# Nanobody substitutions at the YceD interface

A tryptophan on a helix near the N-terminus marks this site on YceD, the large ribosomal RNA subunit accumulation protein of Pseudomonadota. The binder is a 112-residue nanobody, numbered sequentially along its chain rather than by an antibody scheme. Structures and binding changes alike are computed, not measured, and reflect how a structure prediction model rates each variant's interface.

Target sequence: MSGGLPTSIDPIWLADQETHLSGTIPLKRMTRLVAGCRSDAGEASVDLQFRSEPNGERRSVRGRIEASVETTCERCLESMTLPLVAEIDMVIVTPEQVSVMDEHEDLLVAEGPMVLSELAENELILAMPMIPMHPLDKCPASELLKEQGIEKEKGQDGAKAESPFAKLAELKRSDR

Starting nanobody: EVQLVESGGGLVQAGGSLRLSCVASGILLEDISMAWYRQPPGNERDWVATIYDDYPRYADSVKGRFTVSRDNAKNTLYLQMNSLEPEDTATYYCWDMVNNIWGQGTLVTVSS

Co-folded model of the target and the binder:
Amino acid sequence: MSGGLPTSIDPIWLADQETHLSGTIPLKRMTRLVAGCRSDAGEASVDLQFRSEPNGERRSVRGRIEASVETTCERCLESMTLPLVAEIDMVIVTPEQVSVMDEHEDLLVAEGPMVLSELAENELILAMPMIPMHPLDKCPASELLKEQGIEKEKGQDGAKAESPFAKLAELKRSDR
Amino acid sequence: EVQLVESGGGLVQAGGSLRLSCVASGILLEDISMAWYRQPPGNERDWVATIYDDYPRYADSVKGRFTVSRDNAKNTLYLQMNSLEPEDTATYYCWDMVNNIWGQGTLVTVSS
């Protein structure tokens, strides 16, 4: 158990117990999330309420998962702290139930236990912007690029057209 | 250090029974939730059963045939498998859900 949270959870069992999970998970356990980041220091906060309608007819989870990650601004290539917030509002189903669910429901597909940090990591990755950048008024390169007349994009964006994580991974490998 | 060692696997005919054991060291089973998984040959690991503070849950494919339990005095998790079918053939693993530690597995082969 870390940060007051279990390592693994069973969403169906948690929903049947109507459990409230609240605590933190170290970012170093979220290796996919932080692979493109400059640091794996810090923690993600998790606040999830599980619910079940009578007789288990409908199981759900609501809440939020938050973290701040140290990544690279794609505009200026300097370090940035990026807040991530994943709002959670999902119906918990088994694999067999997926085909009969309304297509507009956000689903958490589970039958047995899952690793909580992997669930949280997946949601935080989905919250990651494809092109992380400082706000324009706080980016060091904005004034320098205007002074040099090179504010038009370079080829940096073309290198990441197929995968945002491939771009971040290349930057992390060059950053000792 | 937490270690898990499974035993009790073997060859059995369809309709037969086996009891698997998972002996834990370095942690008390009474303080954690534990699970059984199985990996059929050439396939991914599938969930079999979990026990939460003596409250078990089972995969649909094994309900009514398998029973998970634990003996806190022996620090051992059990899986009683009855009415075995050839599709139950797999390597069976116990899993410490709290520390994310797996045992080495024990092979169960069910012949028709």

On the target, W13 shares its helix with I12 and L14. A loop carrying T7, S8, I9 and D10 leads into that helix, and another loop supplies E111, G112, P113 and V115. In the starting model, the nanobody's CDR2 lies against D10 and the helix, CDR3 runs along T7 and S8, and framework W47 covers E111 to P113. Each design is made from the running best and compared with it, beginning with the starting nanobody.

## 1. R57G

The nanobody's R57, in CDR2, forms a salt bridge with target D10, packs against I12 and hydrogen-bonds to the backbone of E111. Replacing it with glycine is predicted to be damaging, and the starting design stays. The variant has no reliable docked position. Glycine has no side chain, so it probably removes a link between the two target loops.

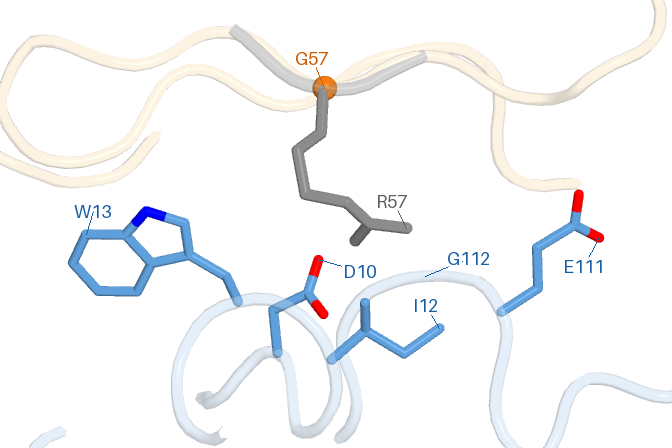
R57G overlaid on the earlier pose, with the old side chain in gray, the new residue in orange and target residues, including D10, I12 and E111, in blue. Only one of the repeated predictions is pictured each time, with dashes for its possible hydrogen bonds; the text counts only contacts that most of the models share.

## 2. Y52W

Binder Y52, also in CDR2, rests against target D10 and W13 and hydrogen-bonds to D10. With tryptophan here, predicted affinity decreases, and the substitution is dropped. The model cannot place this variant with confidence. Tryptophan is still aromatic, but its larger ring system may not fit the space that tyrosine occupies.

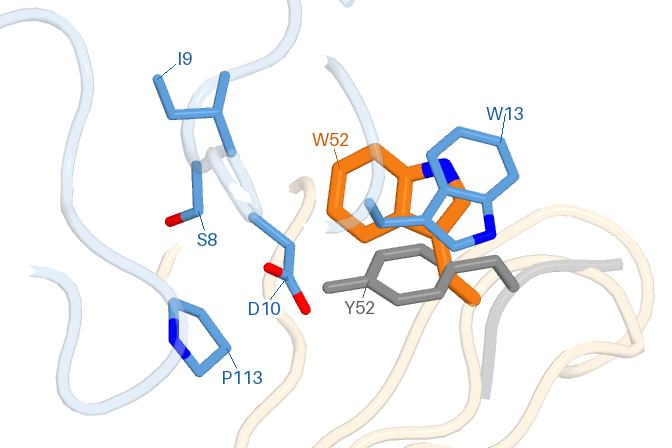
Y52W beside target S8, I9, D10, W13 and P113.

## 3. R57P

Proline replaces the binder arginine that reaches target D10, I12 and E111. The predicted effect is negative, so R57 stays. No dependable complex emerges. Proline offers neither a charge nor a hydrogen-bond donor, and its ring may also strain the CDR2 backbone.

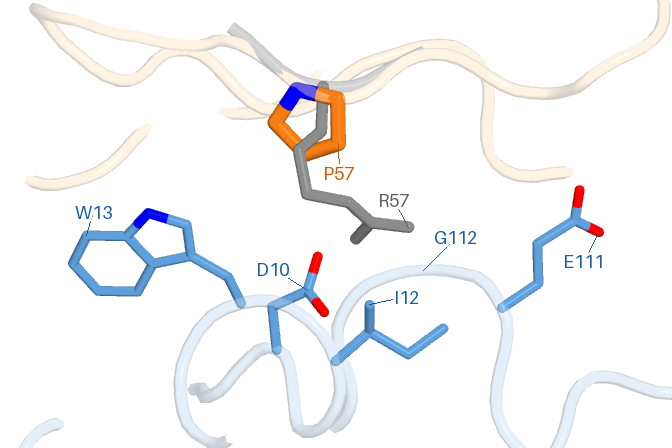
R57P laid onto the earlier pose near target D10, I12 and E111.

## 4. Y52N

Asparagine, a small polar residue, takes the place of the binder tyrosine lying on target D10 and W13. Predicted affinity decreases, leaving the running best unchanged. The binding orientation is uncertain. An amide can form hydrogen bonds, but it is probably too short to replace the ring's packing against W13.

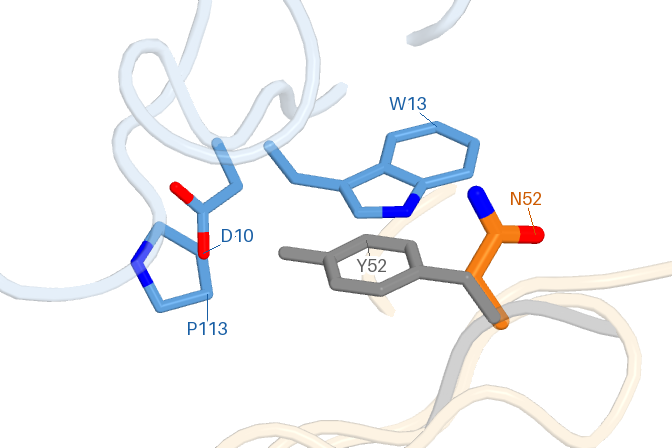
Y52N superimposed on the earlier pose, with target D10, W13 and P113.

## 5. N100I

In CDR3, binder N100 packs against target T7. Isoleucine here is predicted to be advantageous, and this design becomes the running best.

I100 also packs against T7. A nonpolar side chain may suit the threonine's methyl group better, and it costs less to remove from water than an amide. Elsewhere, binder Y52 loses its hydrogen bond to D10 and binder W95 loses contact with S8, so neither interaction appears essential.

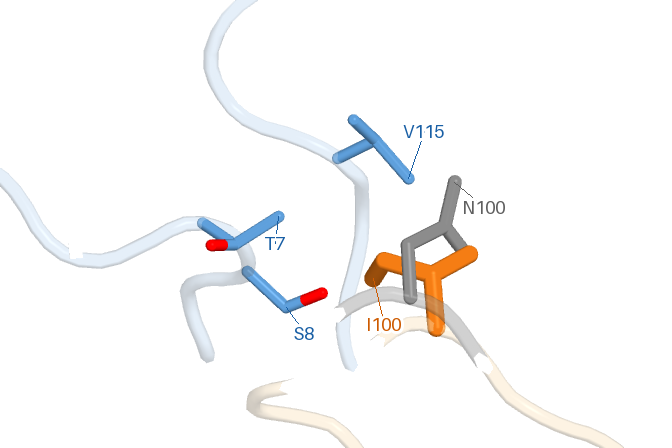
N100I next to target T7, S8 and V115.

## 6. Y52G

Binder Y52 now touches target D10 and W13 through packing alone, and this design replaces it with glycine. The predicted effect is strongly negative, and the tyrosine is kept. The model finds no convincing arrangement of the two proteins. Since the hydrogen bond is already absent, the likely cost is the lost ring, perhaps along with a floppier CDR2.

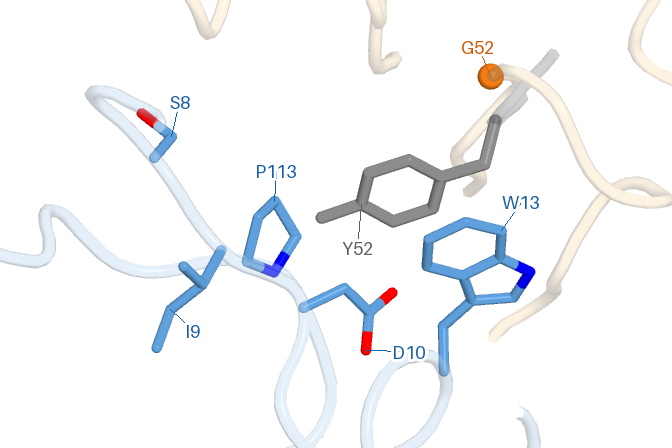
Y52G laid onto the earlier pose among target S8, I9, D10, W13 and P113.

## 7. P56A

Binder P56 sits in CDR2 between Y55 and R57 and has no steady contact with the target. Alanine is predicted to be highly damaging, so the N100I design remains the running best. The variant cannot be docked reliably, and direct contacts do not explain why. Proline restricts the backbone and may hold its neighbors in position, with Y55 on target W13 and R57 on D10.

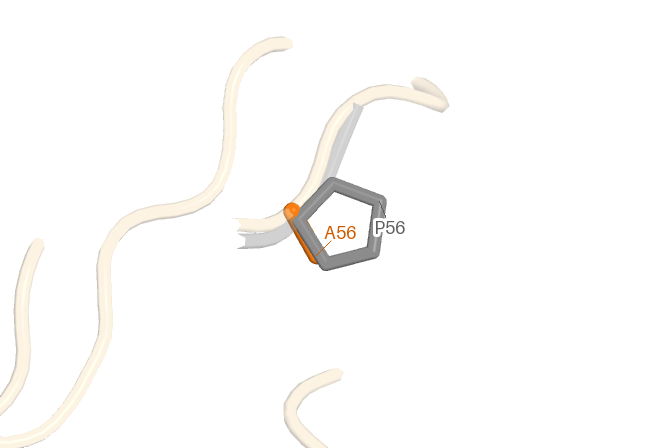
P56A overlaid on the earlier pose, with no target residue near enough to be drawn.

## 8. V98N

Binder V98, in CDR3, hydrogen-bonds to target T7 through its backbone. With asparagine, predicted affinity increases, and V98N joins N100I in the running best. N98 makes the same backbone bond, so the contacts leave the gain unexplained. A neutral polar side chain may be more comfortable in water here, or may favor a suitable loop shape.

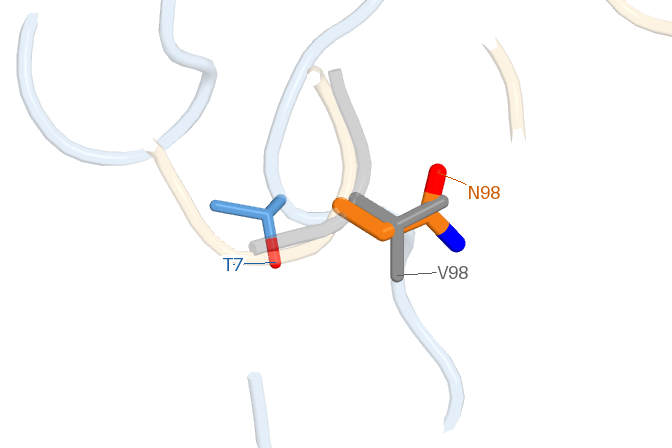
V98N alongside target T7.

## 9. Y52G

Glycine is tried again at binder position 52, where the tyrosine in the current running best packs against target I9, D10, W13 and L14. Predicted affinity decreases sharply, and the design is set aside. Once more the model settles on no trustworthy complex. The same result in two backgrounds supports the idea that the ring fills the space where the target's loop meets its helix.

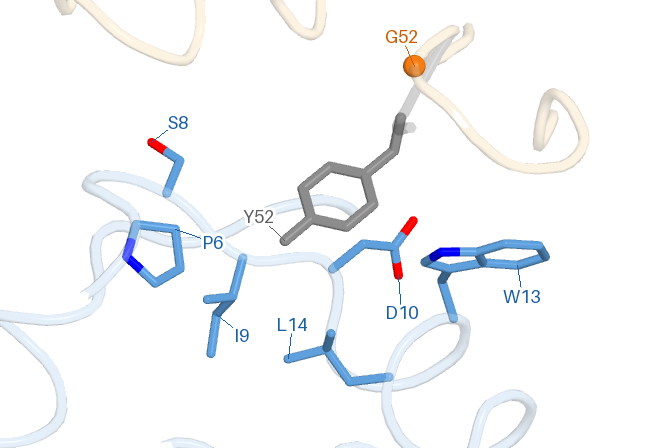
Y52G superimposed on the earlier pose near target I9, D10, W13 and L14.

## 10. A59K/I100L

Binder A59, in CDR2, has no steady target contact, while I100 in CDR3 packs against target T7. They become lysine and leucine, respectively. The combined predicted effect is positive, and both substitutions enter the running best.

K59 forms a salt bridge with target E111, and L100 touches V115 as well as T7. Framework D46 also now lies close to E111, a potentially repulsive pairing. Charge complementarity and wider nonpolar packing are both plausible causes of the gain, but neither substitution is tested alone.

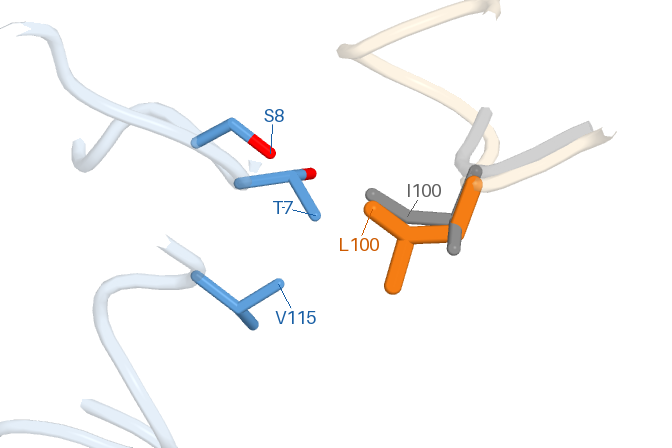
I100L with target T7, S8 and V115.

## 11. W95V

Binder W95, at the base of CDR3, packs against target P113 and V115. Valine is predicted to be very damaging, and W95 is retained. V95 makes no lasting contact with the target. Although hydrophobic, it seems too short to reach this nonpolar patch. Binder Y52 regains its hydrogen bond to D10, which does not make up for the loss.

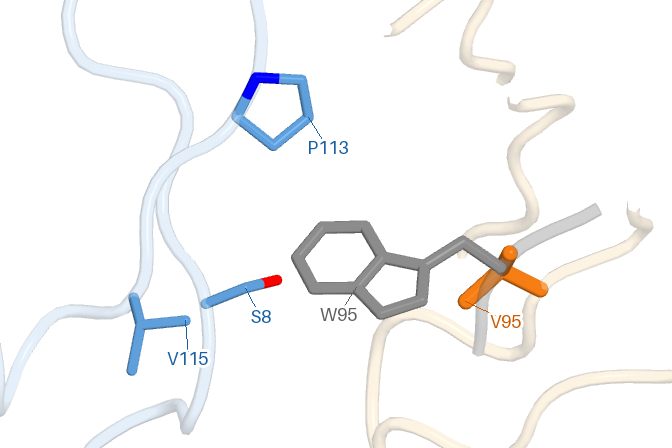
W95V facing target S8, P113 and V115.

## 12. R57N

In the running best, binder R57 packs against target D10 and I12, keeps its salt bridge to D10 and bonds to the E111 backbone. Asparagine brings a large decrease in predicted affinity and is not carried forward.

N57 hydrogen-bonds to D10 but loses the other interactions, while framework Y37 gains packing against target P113. A short, neutral amide apparently cannot replace a long cation that spans both loops.

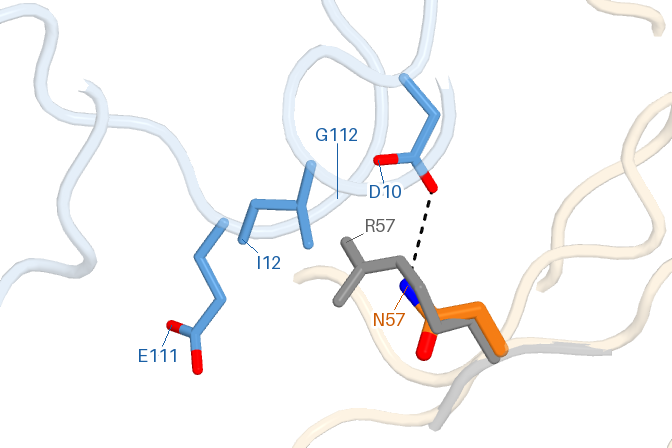
R57N near target D10, I12, G112 and E111.

## 13. R57I/W95F

Isoleucine replaces the binder arginine that engages target D10, I12 and E111, and phenylalanine replaces the binder tryptophan on P113 and V115. Together they have a strongly negative predicted effect, and neither is kept.

I57 packs against target W13 instead of the arginine's partners, and F95 finds no steady contact. Both the lost salt bridge and the smaller ring could contribute, and this design cannot separate them.

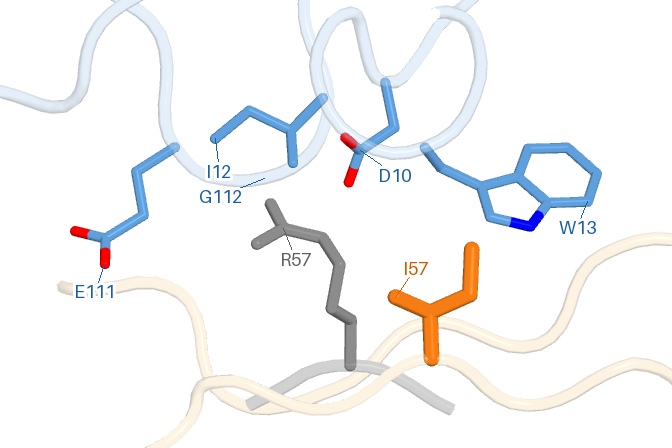
R57I among target D10, I12, W13 and E111.

## 14. R57W

Tryptophan is placed at binder position 57, where arginine bridges target D10 and E111 and lies on I12. The substitution is predicted to be severely damaging, so the running best stands. The complex has no well-defined geometry. Bulk alone seems insufficient, as a rigid, neutral indole lacks the charge and flexibility of arginine.

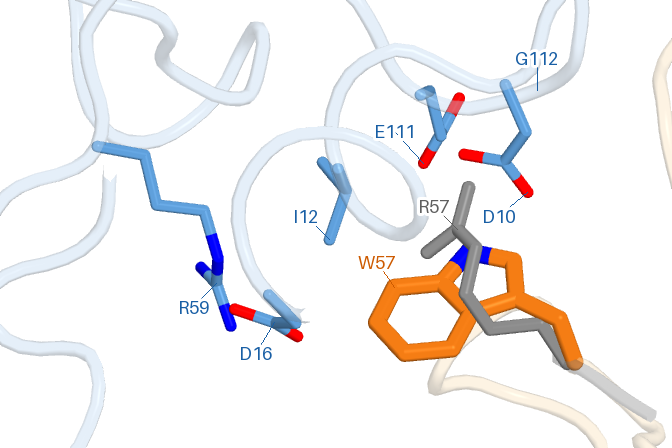
R57W laid onto the earlier pose, with target D10, I12, D16, R59 and E111.

## 15. R57S

Serine replaces binder R57, the partner of target D10, I12 and the E111 backbone. Predicted affinity decreases, and the arginine stays. S57 only grazes D10, consistent with a need for both length and positive charge. The contacts do not explain why serine costs less than asparagine, which retains a hydrogen bond.

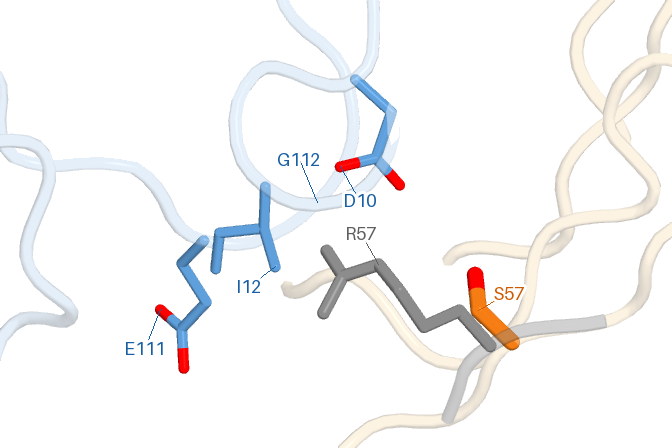
R57S beside target D10, I12 and E111.

## 16. D53G

Binder D53 follows Y52 in CDR2 and makes no steady target contact. Glycine is predicted to be tolerated, with about the same affinity, and the running best keeps D53. G53 likewise stays clear of the target. Unlike P56, this noncontacting side chain seems to contribute little even indirectly.

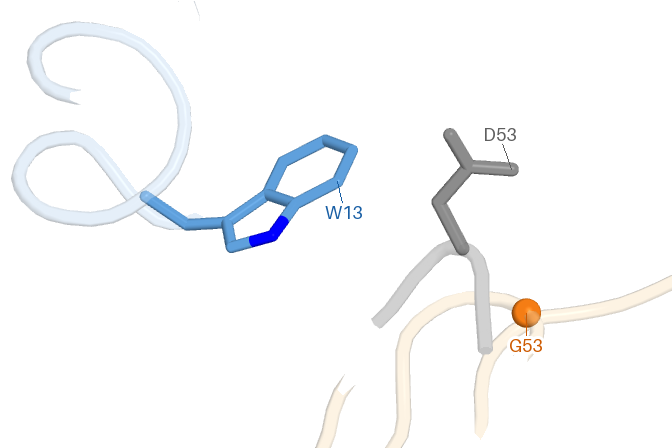
D53G in the vicinity of target W13.

## 17. N98D

Binder N98 bonds to target T7 through its backbone, and aspartate keeps nearly the same shape while adding a negative charge. Predicted affinity decreases steeply, so N98 is kept. The model gives no credible placement for the variant. Because both valine and asparagine support the backbone bond, charge is the likely problem. It may be repelled by a site bearing D10 and E111, or it may disturb CDR3.

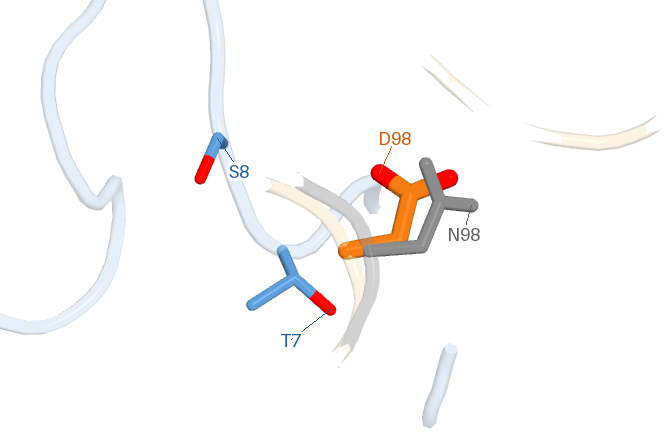
N98D overlaid on the earlier pose next to target T7 and S8.

## The best design

Design 10 is the overall best, differing from the start by A59K/V98N/N100L. Its predicted binding is far better than that of the starting nanobody, although the modelled interface is only moderately confident.

Final nanobody: EVQLVESGGGLVQAGGSLRLSCVASGILLEDISMAWYRQPPGNERDWVATIYDDYPRYKDSVKGRFTVSRDNAKNTLYLQMNSLEPEDTATYYCWDMNNLIWGQGTLVTVSS

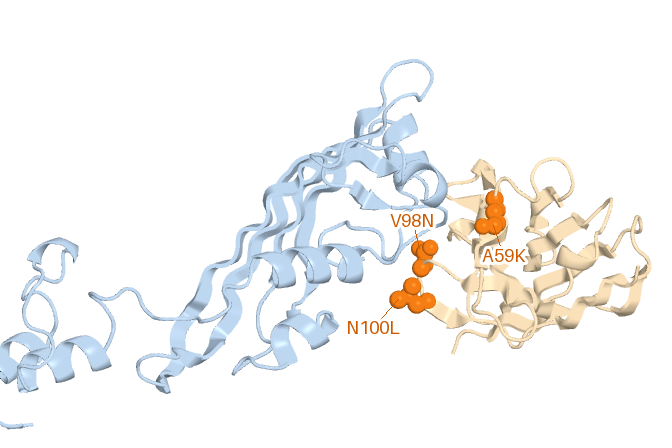
The whole final complex, with the target in pale blue, the nanobody in pale orange and the side chains that differ from the start as orange spheres.

## What YceD wants from a binder

The predictions favor arginine at binder position 57, where a long, positive side chain reaches target D10, I12 and the E111 backbone. They favor tyrosine at 52, apparently more for its packing on D10 and W13 than for its hydrogen bond, and a large tryptophan at 95 to cover P113 and V115. Proline at 56 probably supports the shape of CDR2. Binder W47, Y55 and M97 also contact the target, but are never varied.

Around this core, the predictions favor an aliphatic residue at binder position 100 against target T7, and neutral asparagine at 98. Lysine at 59 complements target E111, though its predicted benefit is seen only together with leucine at 100.

The changes to avoid are removing the arginine at 57, replacing the ring at 52 with a smaller or larger side chain, shrinking 95, giving up the proline at 56 and putting a negative charge at 98.